Scientist: This site on a DinB-like domain-containing protein from unclassified Chloroflexota mixes oily and aromatic side chains with charged groups and exposed loop backbone. How can a binder cover the greasy parts without depriving the polar ones of partners?

The target is: MKVNDLIAKSLEESRDYIGEAIKGLTGEELAWKPRPHSNSIAFLLWHVARVEDLWINRVLLAEKDIYETGCWYKKFGTPPGDTGFGYDVDKLTTWRVPGLDLLLAYAAAVREKTLSYLKSVTAGMLDTERDFGWRKGTTGTALSHLVTEVAEHSGQIGYIRGIIKGIAPPPPPPPPKT

The starting minibinder, of 73 residues, is: GRYRRELRRQARELFDLAADADSDLYHKASQFQMQVEMVLSMVSDEEEIEEAYRKLLEKYRRLKREIEASAAQ

A model of the two together, with the target as the first chain:
């Protein structure tokens, strides 16, 4: 298995988990929050796609992300740079809950670009130095983190699904230490 | 920690202040937000968080002044 195939497969497994977790959920269930300070499944679907877009396009490719170039921000009703990062209760409350078709269409557009980029990734490229601004990293550390963060959010989605439908998912991974 | 909370506050502040700024300043605020998001998602070591905070502090201060000066025009 080539390294790019391993990365693509890891992302695909998280996407498949998400797909199973959202089957049969209504729009109301997708928007439901366990508590006022909690993320909904709809928010997590948006946020995880925004995270992938940021890491692949803005960080690794040094390009504008798909959210901006495809004018997705207009359909979602957010500023072009918004990722949901740092949202408090008030922001979560005013965030317009998108329909599932819009969420899936955006995620698919992002994933298409991700898979195209990954076709060019080789084992040698993983050690390529990257400037993250506050420190140096590598292409490999960026891709490893993306896989990890997508899996974390997929687990959060599965957990909320379990609350709604009465089937408990596996516990989410611990958050990164603060 | 206090550095994580301060970084979040700074990123949100600049992003919100730049909402009505010109395109260049808005993109700079979005870039700062991205750098903070990367730090807080990738780094678990609190000493490295503090180092990142210190490295980003002057950028934060400079960009805040630019945005505020633009708003005064």
């Amino acid at each position: 298995m080539k390294v790019n195939d391993l990365i693509a497969k890891s992302l695909e497994e998280s996407r498949d988990y998400i797909g199973e977790a959202i089957k049969g959920l209504t729009g109301e269930e997708l928007a439901w929050k366990p508590r006022p300070h909690s993320n909904s499944i709809a928010f997590l679907l948006w946020h995880v796609a925004r995270v992938e877009d940021l890491w692949i396009n803005r960080v690794l490719l040094a390009e504008k992300d798909i959210y901006e170039t495809g004018c997705w921000y207009k359909k979602f009703g957010t500023p072009p740079g918004d990722t949901g990062f740092g949202y408090d209760v008030d922001k979560l409350t005013t965030w317009r809950v998108p329909g599932l078709d819009l969420l899936l269409a955006y995620a698919a557009a992002v994933r298409e670009k991700t898979l195209s980029y990954l076709k060019s990734v080789t084992a040698g490229m993983l050690d390529t130095e990257r400037d993250f601004g506050w420190r140096k990293g590598t292409t490999g550390t960026a891709l490893s983190h993306l896989v990890t963060e997508v899996a974390e959010h997929s687990g959060q989605i599965g957990y909320i699904r379990g609350i709604i439908k009465g089937i408990a998912p596996p516990p989410p991974p611990p958050p990164p230490k603060t | 920690g206090r550095y994580r909370r301060e970084l979040r506050r700074q990123a949100r502040e600049l992003f919100d202040l730049a909402a009505d700024a010109d395109s260049d300043l808005y993109h700079k605020a979005s870039q700062f937000q991205m750098q903070v998001e990367m730090v807080l998602s990738m780094v678990s070591d609190e000493e490295e968080i503090e180092e990142a905070y210190r490295k980003l502090l002057e950028k934060y201060r400079r960009l805040k002044r630019e945005i505020e000066a633009s708003a005064a025009q």

Colleague: It begins with its second helix lying across the site, while its first helix meets the target loop carrying Phe85 and its third meets the loop carrying Trp134. All structures and binding effects here are computed, not measured. Each trial makes a replacement in the baseline, the best design so far.

Scientist: Would A11K tighten or loosen the grip on the target?

Colleague: Loosen it greatly, the prediction says. Binder Ala11, in the first helix, only grazes target Phe85, and with lysine no reliable bound arrangement emerges. A long, charged side chain may not fit there, but there are no new contacts to judge by. Alanine stays.

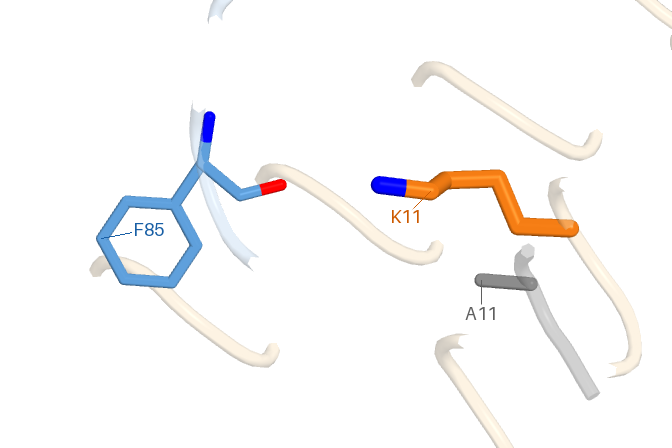
A11K beside target Phe85, with the old side chain in gray, the new one in orange and the target's residues in blue. Dashes in these pictures mark polar contacts in a single prediction; a bond that most other predictions lack is treated as absent in the text.

Scientist: Rate M34F: helps, hurts, or neutral?

Colleague: It is predicted to help. In the second helix, binder Met34 rests against target Leu54 and Arg58. Phenylalanine keeps Leu54 and exchanges Arg58 for Trp55 and Val59, so its ring probably suits this hydrophobic patch better. Although binder Lys55 eases away from target Trp134, M34F joins the baseline.

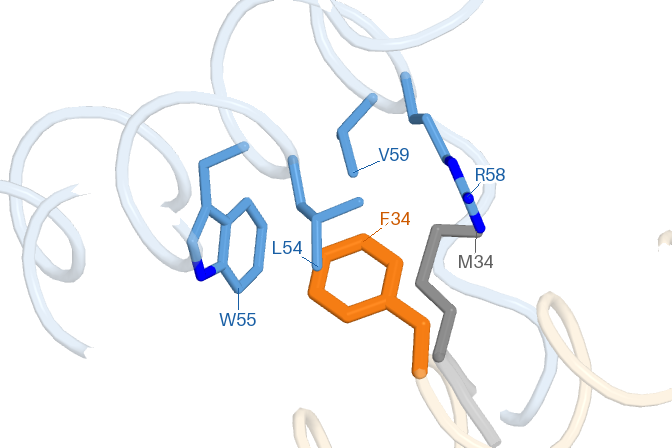
M34F with target Leu54, Trp55, Arg58 and Val59.

Scientist: Would V39L strengthen how the binder grips the target?

Colleague: No, predicted binding stays roughly where it is. Either side chain at this second-helix position lies against target Trp134. Binder Met38 gains contact with target Val59, and binder Ser41 a hydrogen bond to target Glu149, without evident benefit. Valine is kept.

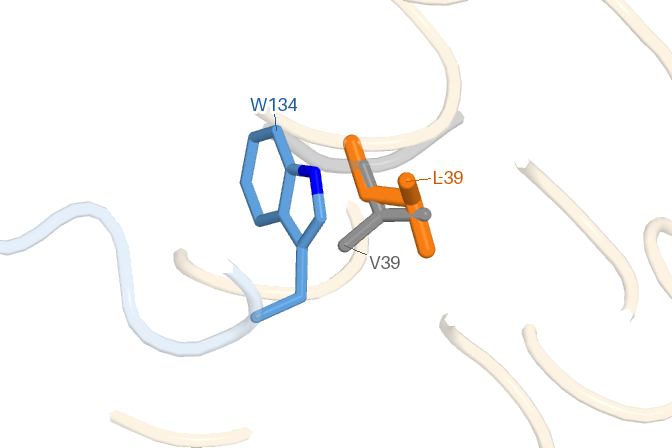
V39L beside target Trp134.

Scientist: How does S41P affect recognition of the target?

Colleague: Recognition is expected to suffer. Binder Ser41 hydrogen-bonds to target His145, whereas proline finds no lasting partner. Proline also lacks a backbone NH and may distort the second helix, which would fit the shifts nearby, including binder Val36 leaving target Phe85. Serine remains.

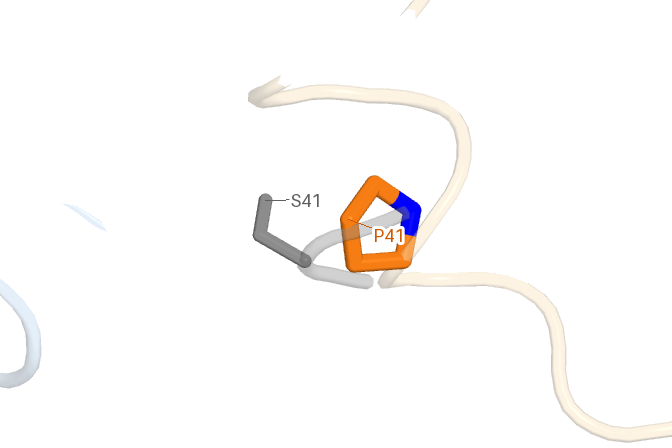
S41P, with the old binder laid onto the new pose.

Scientist: Does F34I tighten the grip or loosen it?

Colleague: It loosens the modelled grip. Isoleucine gives up target Trp55 and Val59 and touches Leu54 and Arg58, as methionine does, while binder Met42 also loses target Trp55. Hydrophobicity alone seems insufficient, and the ring's reach and flat face probably matter. The baseline keeps Phe34.

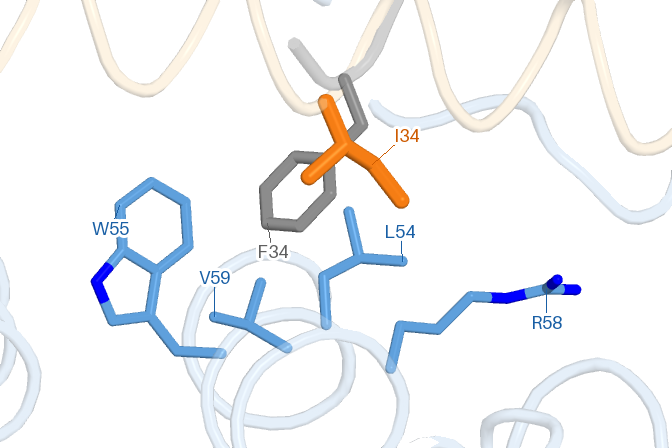
F34I with target Leu54, Trp55, Arg58 and Val59.

Scientist: Is K55I helpful, harmful or neutral?

Colleague: Helpful, by prediction, and it is carried forward. In this comparison both lysine and isoleucine merely brush target Trp134 from the third helix, so direct contact explains little. Binder Lys59 does gain a hydrogen bond to the backbone of target Gly133, suggesting an indirect benefit.

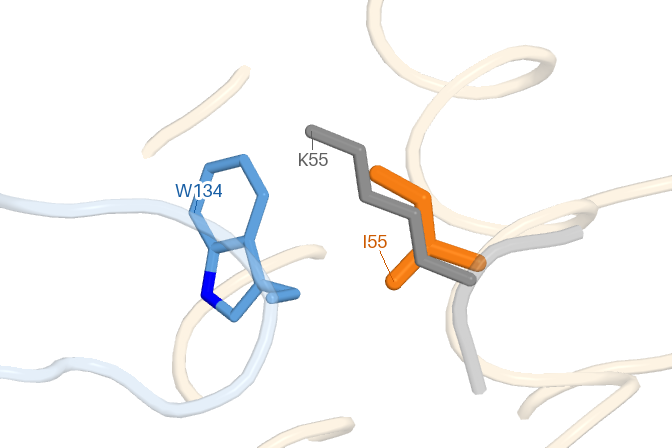
K55I beside target Trp134.

Scientist: Would L56Y strengthen the binder's hold?

Colleague: No, it weakens the predicted hold. Binder Leu56, in the third helix, sits against target Trp134. Tyrosine keeps that contact, hydrogen-bonds to the same residue's backbone and reaches target Gly133. However, binder Gln35 and Lys59 both lose Gly133, so the larger ring may displace useful neighbours. Leucine stays.

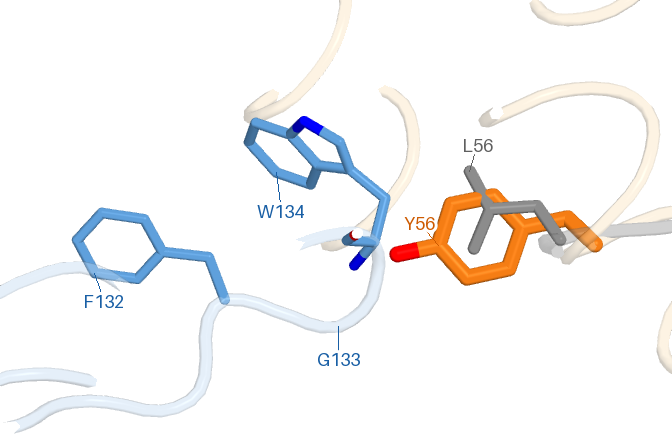
L56Y with target Phe132, Gly133 and Trp134.

Scientist: Help me understand what M42L does to recognition.

Colleague: Recognition suffers in the prediction. At the end of the second helix, binder Met42 nestles against target Trp55, Phe132 and His145. Leucine touches these and Trp134, but hydrogen bonds vanish between binder Glu37 and target His47, and between binder Ser41 and target His145. Its branched shape may seat the helix differently. Methionine is retained.

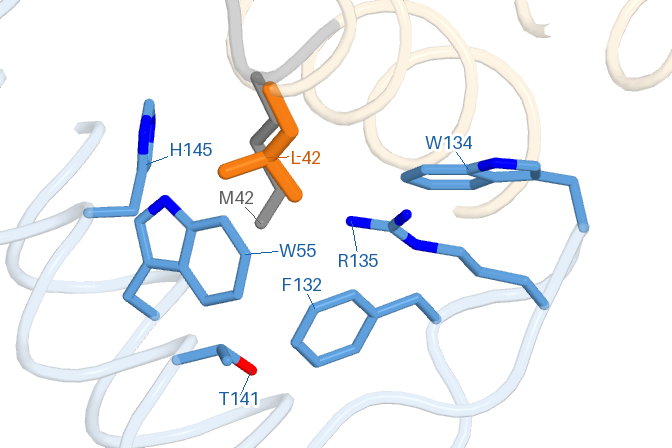
M42L among target Trp55, Phe132, Trp134 and His145.

Scientist: Would the grip be tighter or looser with E37R?

Colleague: Far looser, as computed. Binder Glu37, in the second helix, hydrogen-bonds to target His47 and Thr83 and leans on Phe85, though it lies near the like charge of target Glu149. Arginine keeps Phe85 and forms a salt bridge with Glu149, but forfeits those hydrogen bonds. Binder Ser30 and Gln33 also lose theirs, to target Arg58 and Gly81. The charge pairing apparently cannot repay this, so glutamate stays.

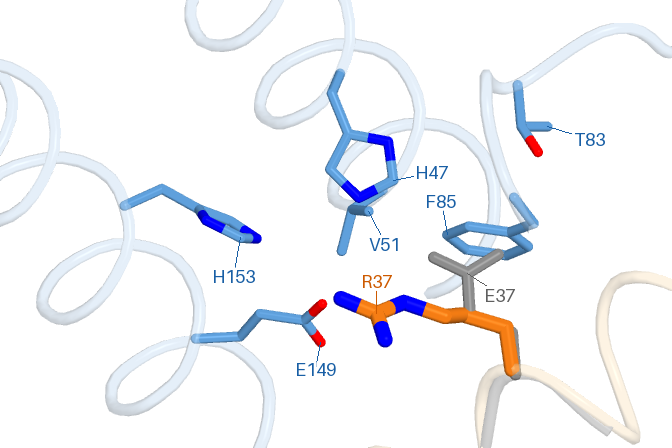
E37R with target His47, Thr83, Phe85 and Glu149.

Scientist: How would you rate E37F?

Colleague: It hurts predicted binding. The ring lies against target Val51, Phe85 and Glu149 and removes the like-charge pairing, but cannot reproduce the hydrogen bonds to target His47 and Thr83. Both replacements here suggest that those bonds outweigh any repulsion. The baseline is unchanged.

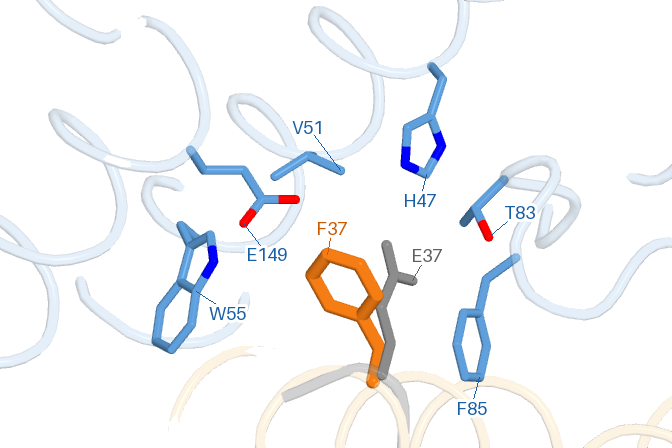
E37F with target His47, Val51, Thr83, Phe85 and Glu149.

Scientist: Does R8T make the grip stronger?

Colleague: Yes, it is predicted to strengthen binding. Binder Arg8, in the first helix, hardly reaches target Phe85, whereas threonine settles against it. One turn along, binder Arg12 gains a salt bridge with target Asp82 and contact with Gly86. The shorter side chain may let helix and loop fit more closely. R8T enters the baseline.

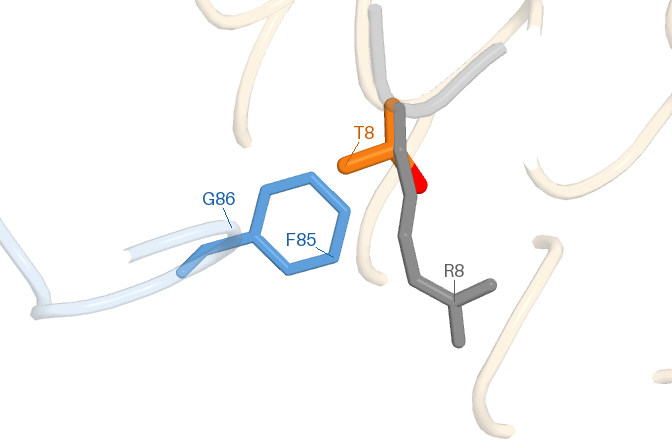
R8T beside target Phe85 and Gly86.

Scientist: What is the effect of K28R on recognition?

Colleague: Predicted recognition looks essentially the same. This second-helix position keeps its positive charge, and neither side chain engages the target consistently. Lysine remains.

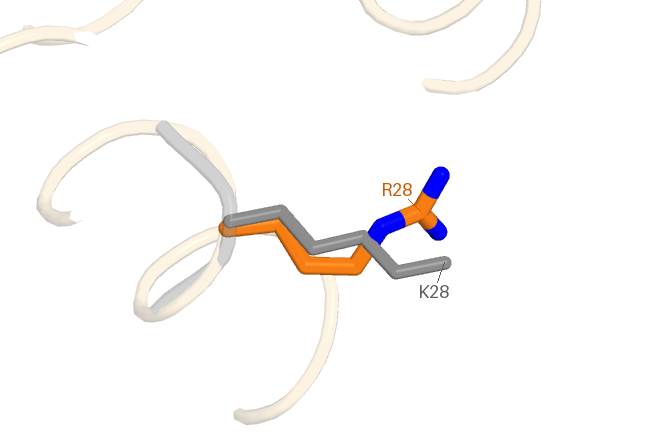
K28R, with no target residue near enough to be drawn.

Scientist: Would Q33A tighten or loosen the hold?

Colleague: Loosen it, according to the prediction. Binder Gln33, in the second helix, skims target Gly81, Thr83 and Phe85, and alanine skims only Phe85. Meanwhile binder Thr8 loses target Phe85, and binder Arg12 loses its bonds to target Asp82 and the Phe85 backbone. Glutamine may support its neighbours' fit, and it is kept.

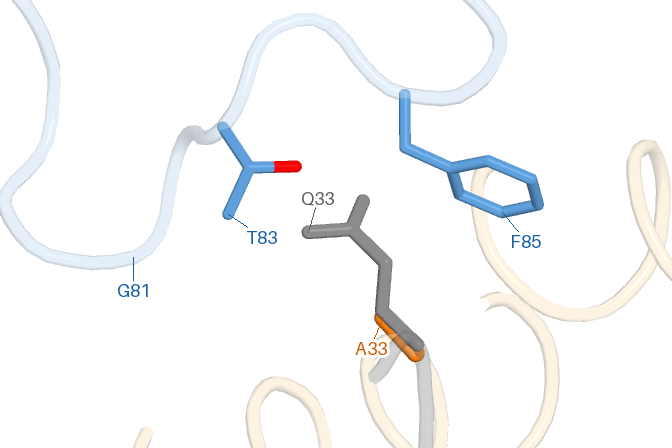
Q33A with target Gly81, Thr83 and Phe85.

Scientist: Does Y26K help, hurt, or neither?

Colleague: It is computed to be neutral. Binder Tyr26, early in the second helix, covers target Pro80 and Gly81 and hydrogen-bonds to the latter's backbone. Lysine holds on to neither, and binder His27 loses target Glu68. A new hydrogen bond from binder Gln31 to target Arg58, and contact between binder Gln33 and target Phe85, may compensate. Tyrosine stays.

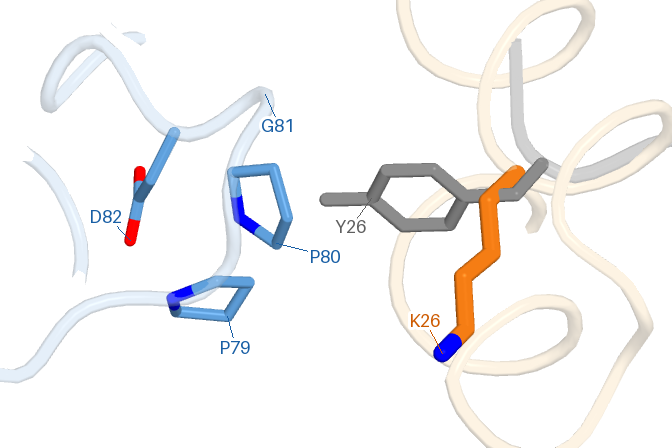
Y26K with target Pro79, Pro80, Gly81 and Asp82.

Scientist: Would Q35H strengthen binding?

Colleague: No, modelled binding is about level. Binder Gln35, in the second helix, touches target Gly133, and histidine adds Phe132. Binder Gln31 gains a hydrogen bond to target Arg58, while binder His27 loses its packing against target Glu68. These changes bring no clear advantage, so glutamine remains.

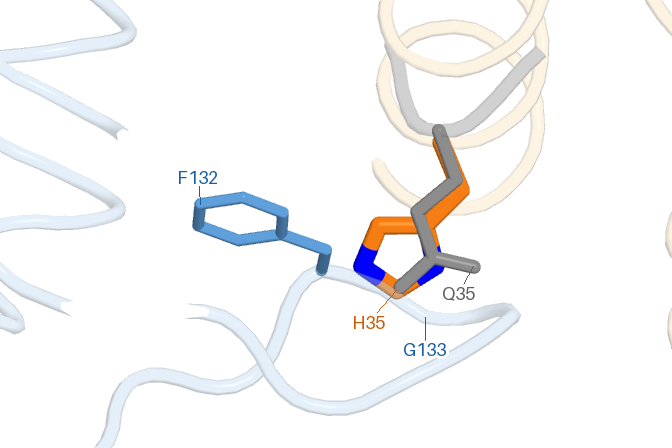
Q35H beside target Phe132 and Gly133.

Scientist: How well does the binder recognise the target with S70A?

Colleague: About as well as before, the prediction suggests. Binder Ser70 lies near the end of the third helix, where neither it nor alanine makes lasting contact with the target. The replacement is not kept.

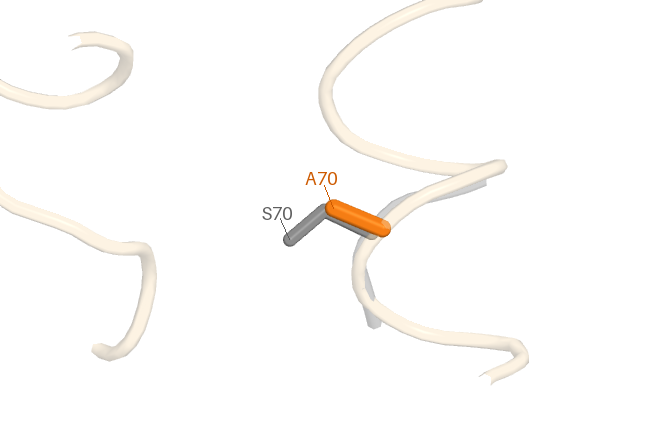
S70A, with no target residue close enough to show.

Scientist: Is the grip tighter or looser after V36L?

Colleague: Much looser, by prediction. Both valine and leucine meet target Phe85 from the second helix. With leucine, though, binder Thr8 loses that ring, and binder Arg12 loses its salt bridge to target Asp82 and its hydrogen bond to the Phe85 backbone. The extra bulk may push the loop away from the first helix. Valine stays.

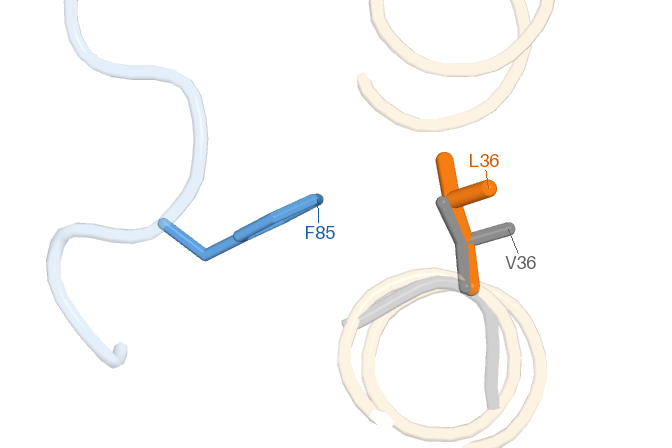
V36L beside target Phe85.

Scientist: Rate L57S: helps, hurts, or neutral?

Colleague: Neutral for predicted binding. Neither leucine nor serine at this third-helix position has a stable partner on the target, which probably explains the indifference. Leucine is retained.

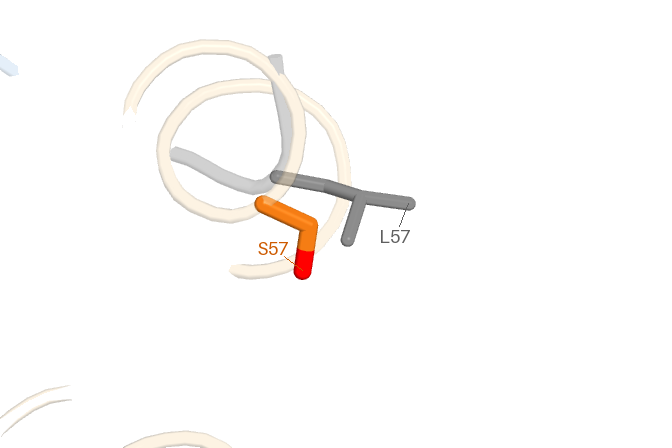
L57S, with no target residue near enough to appear.

Scientist: Which design comes out best overall?

Colleague: The one carrying R8T, M34F and K55I. It is predicted to bind far better than the start, and its interface is modelled with confidence.

Its sequence is: GRYRRELTRQARELFDLAADADSDLYHKASQFQFQVEMVLSMVSDEEEIEEAYRILLEKYRRLKREIEASAAQ

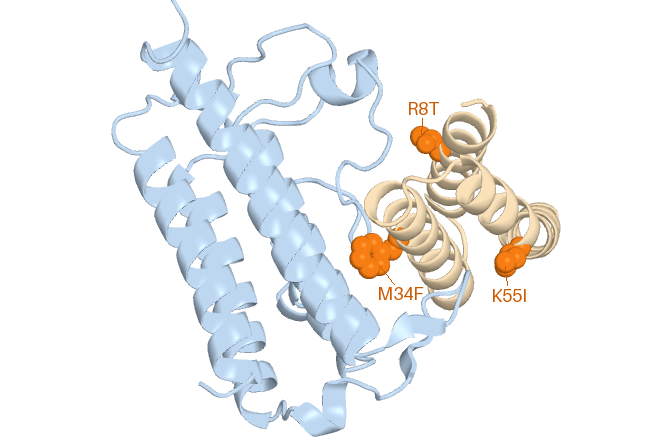
The final complex, with the target in pale blue, the binder in pale orange and the side chains from R8T, M34F and K55I as orange spheres.

Scientist: So what does this target want from a binder?

Colleague: The predictions favor a second helix that combines hydrophobic fit with well-placed hydrogen bonds. Binder position 34 does best with phenylalanine against target Leu54, Trp55 and Val59, and position 42 with flexible methionine beside target Trp55 and Phe132, which binder Met38 also covers. Binder Glu37 supplies an acceptor for target His47 and Thr83, and binder Ser41 a small hydroxyl for target His145.

Around target Phe85, they favor compact side chains, the binder's Thr8, Ala11 and Val36, with Gln33 alongside and Arg12 reaching target Asp82. Target Trp134 is met by the binder's aliphatic Val39, Val43, Ala52, Ile55 and Leu56.

On the binder, they argue against lysine at 11, alanine at 33, extra bulk at 36 or 56, proline at 41, leucine at 42, and giving up Glu37 to relieve its charge. A replacement that gains contacts of its own can still lower predicted binding, so judge it also by what its neighbours lose.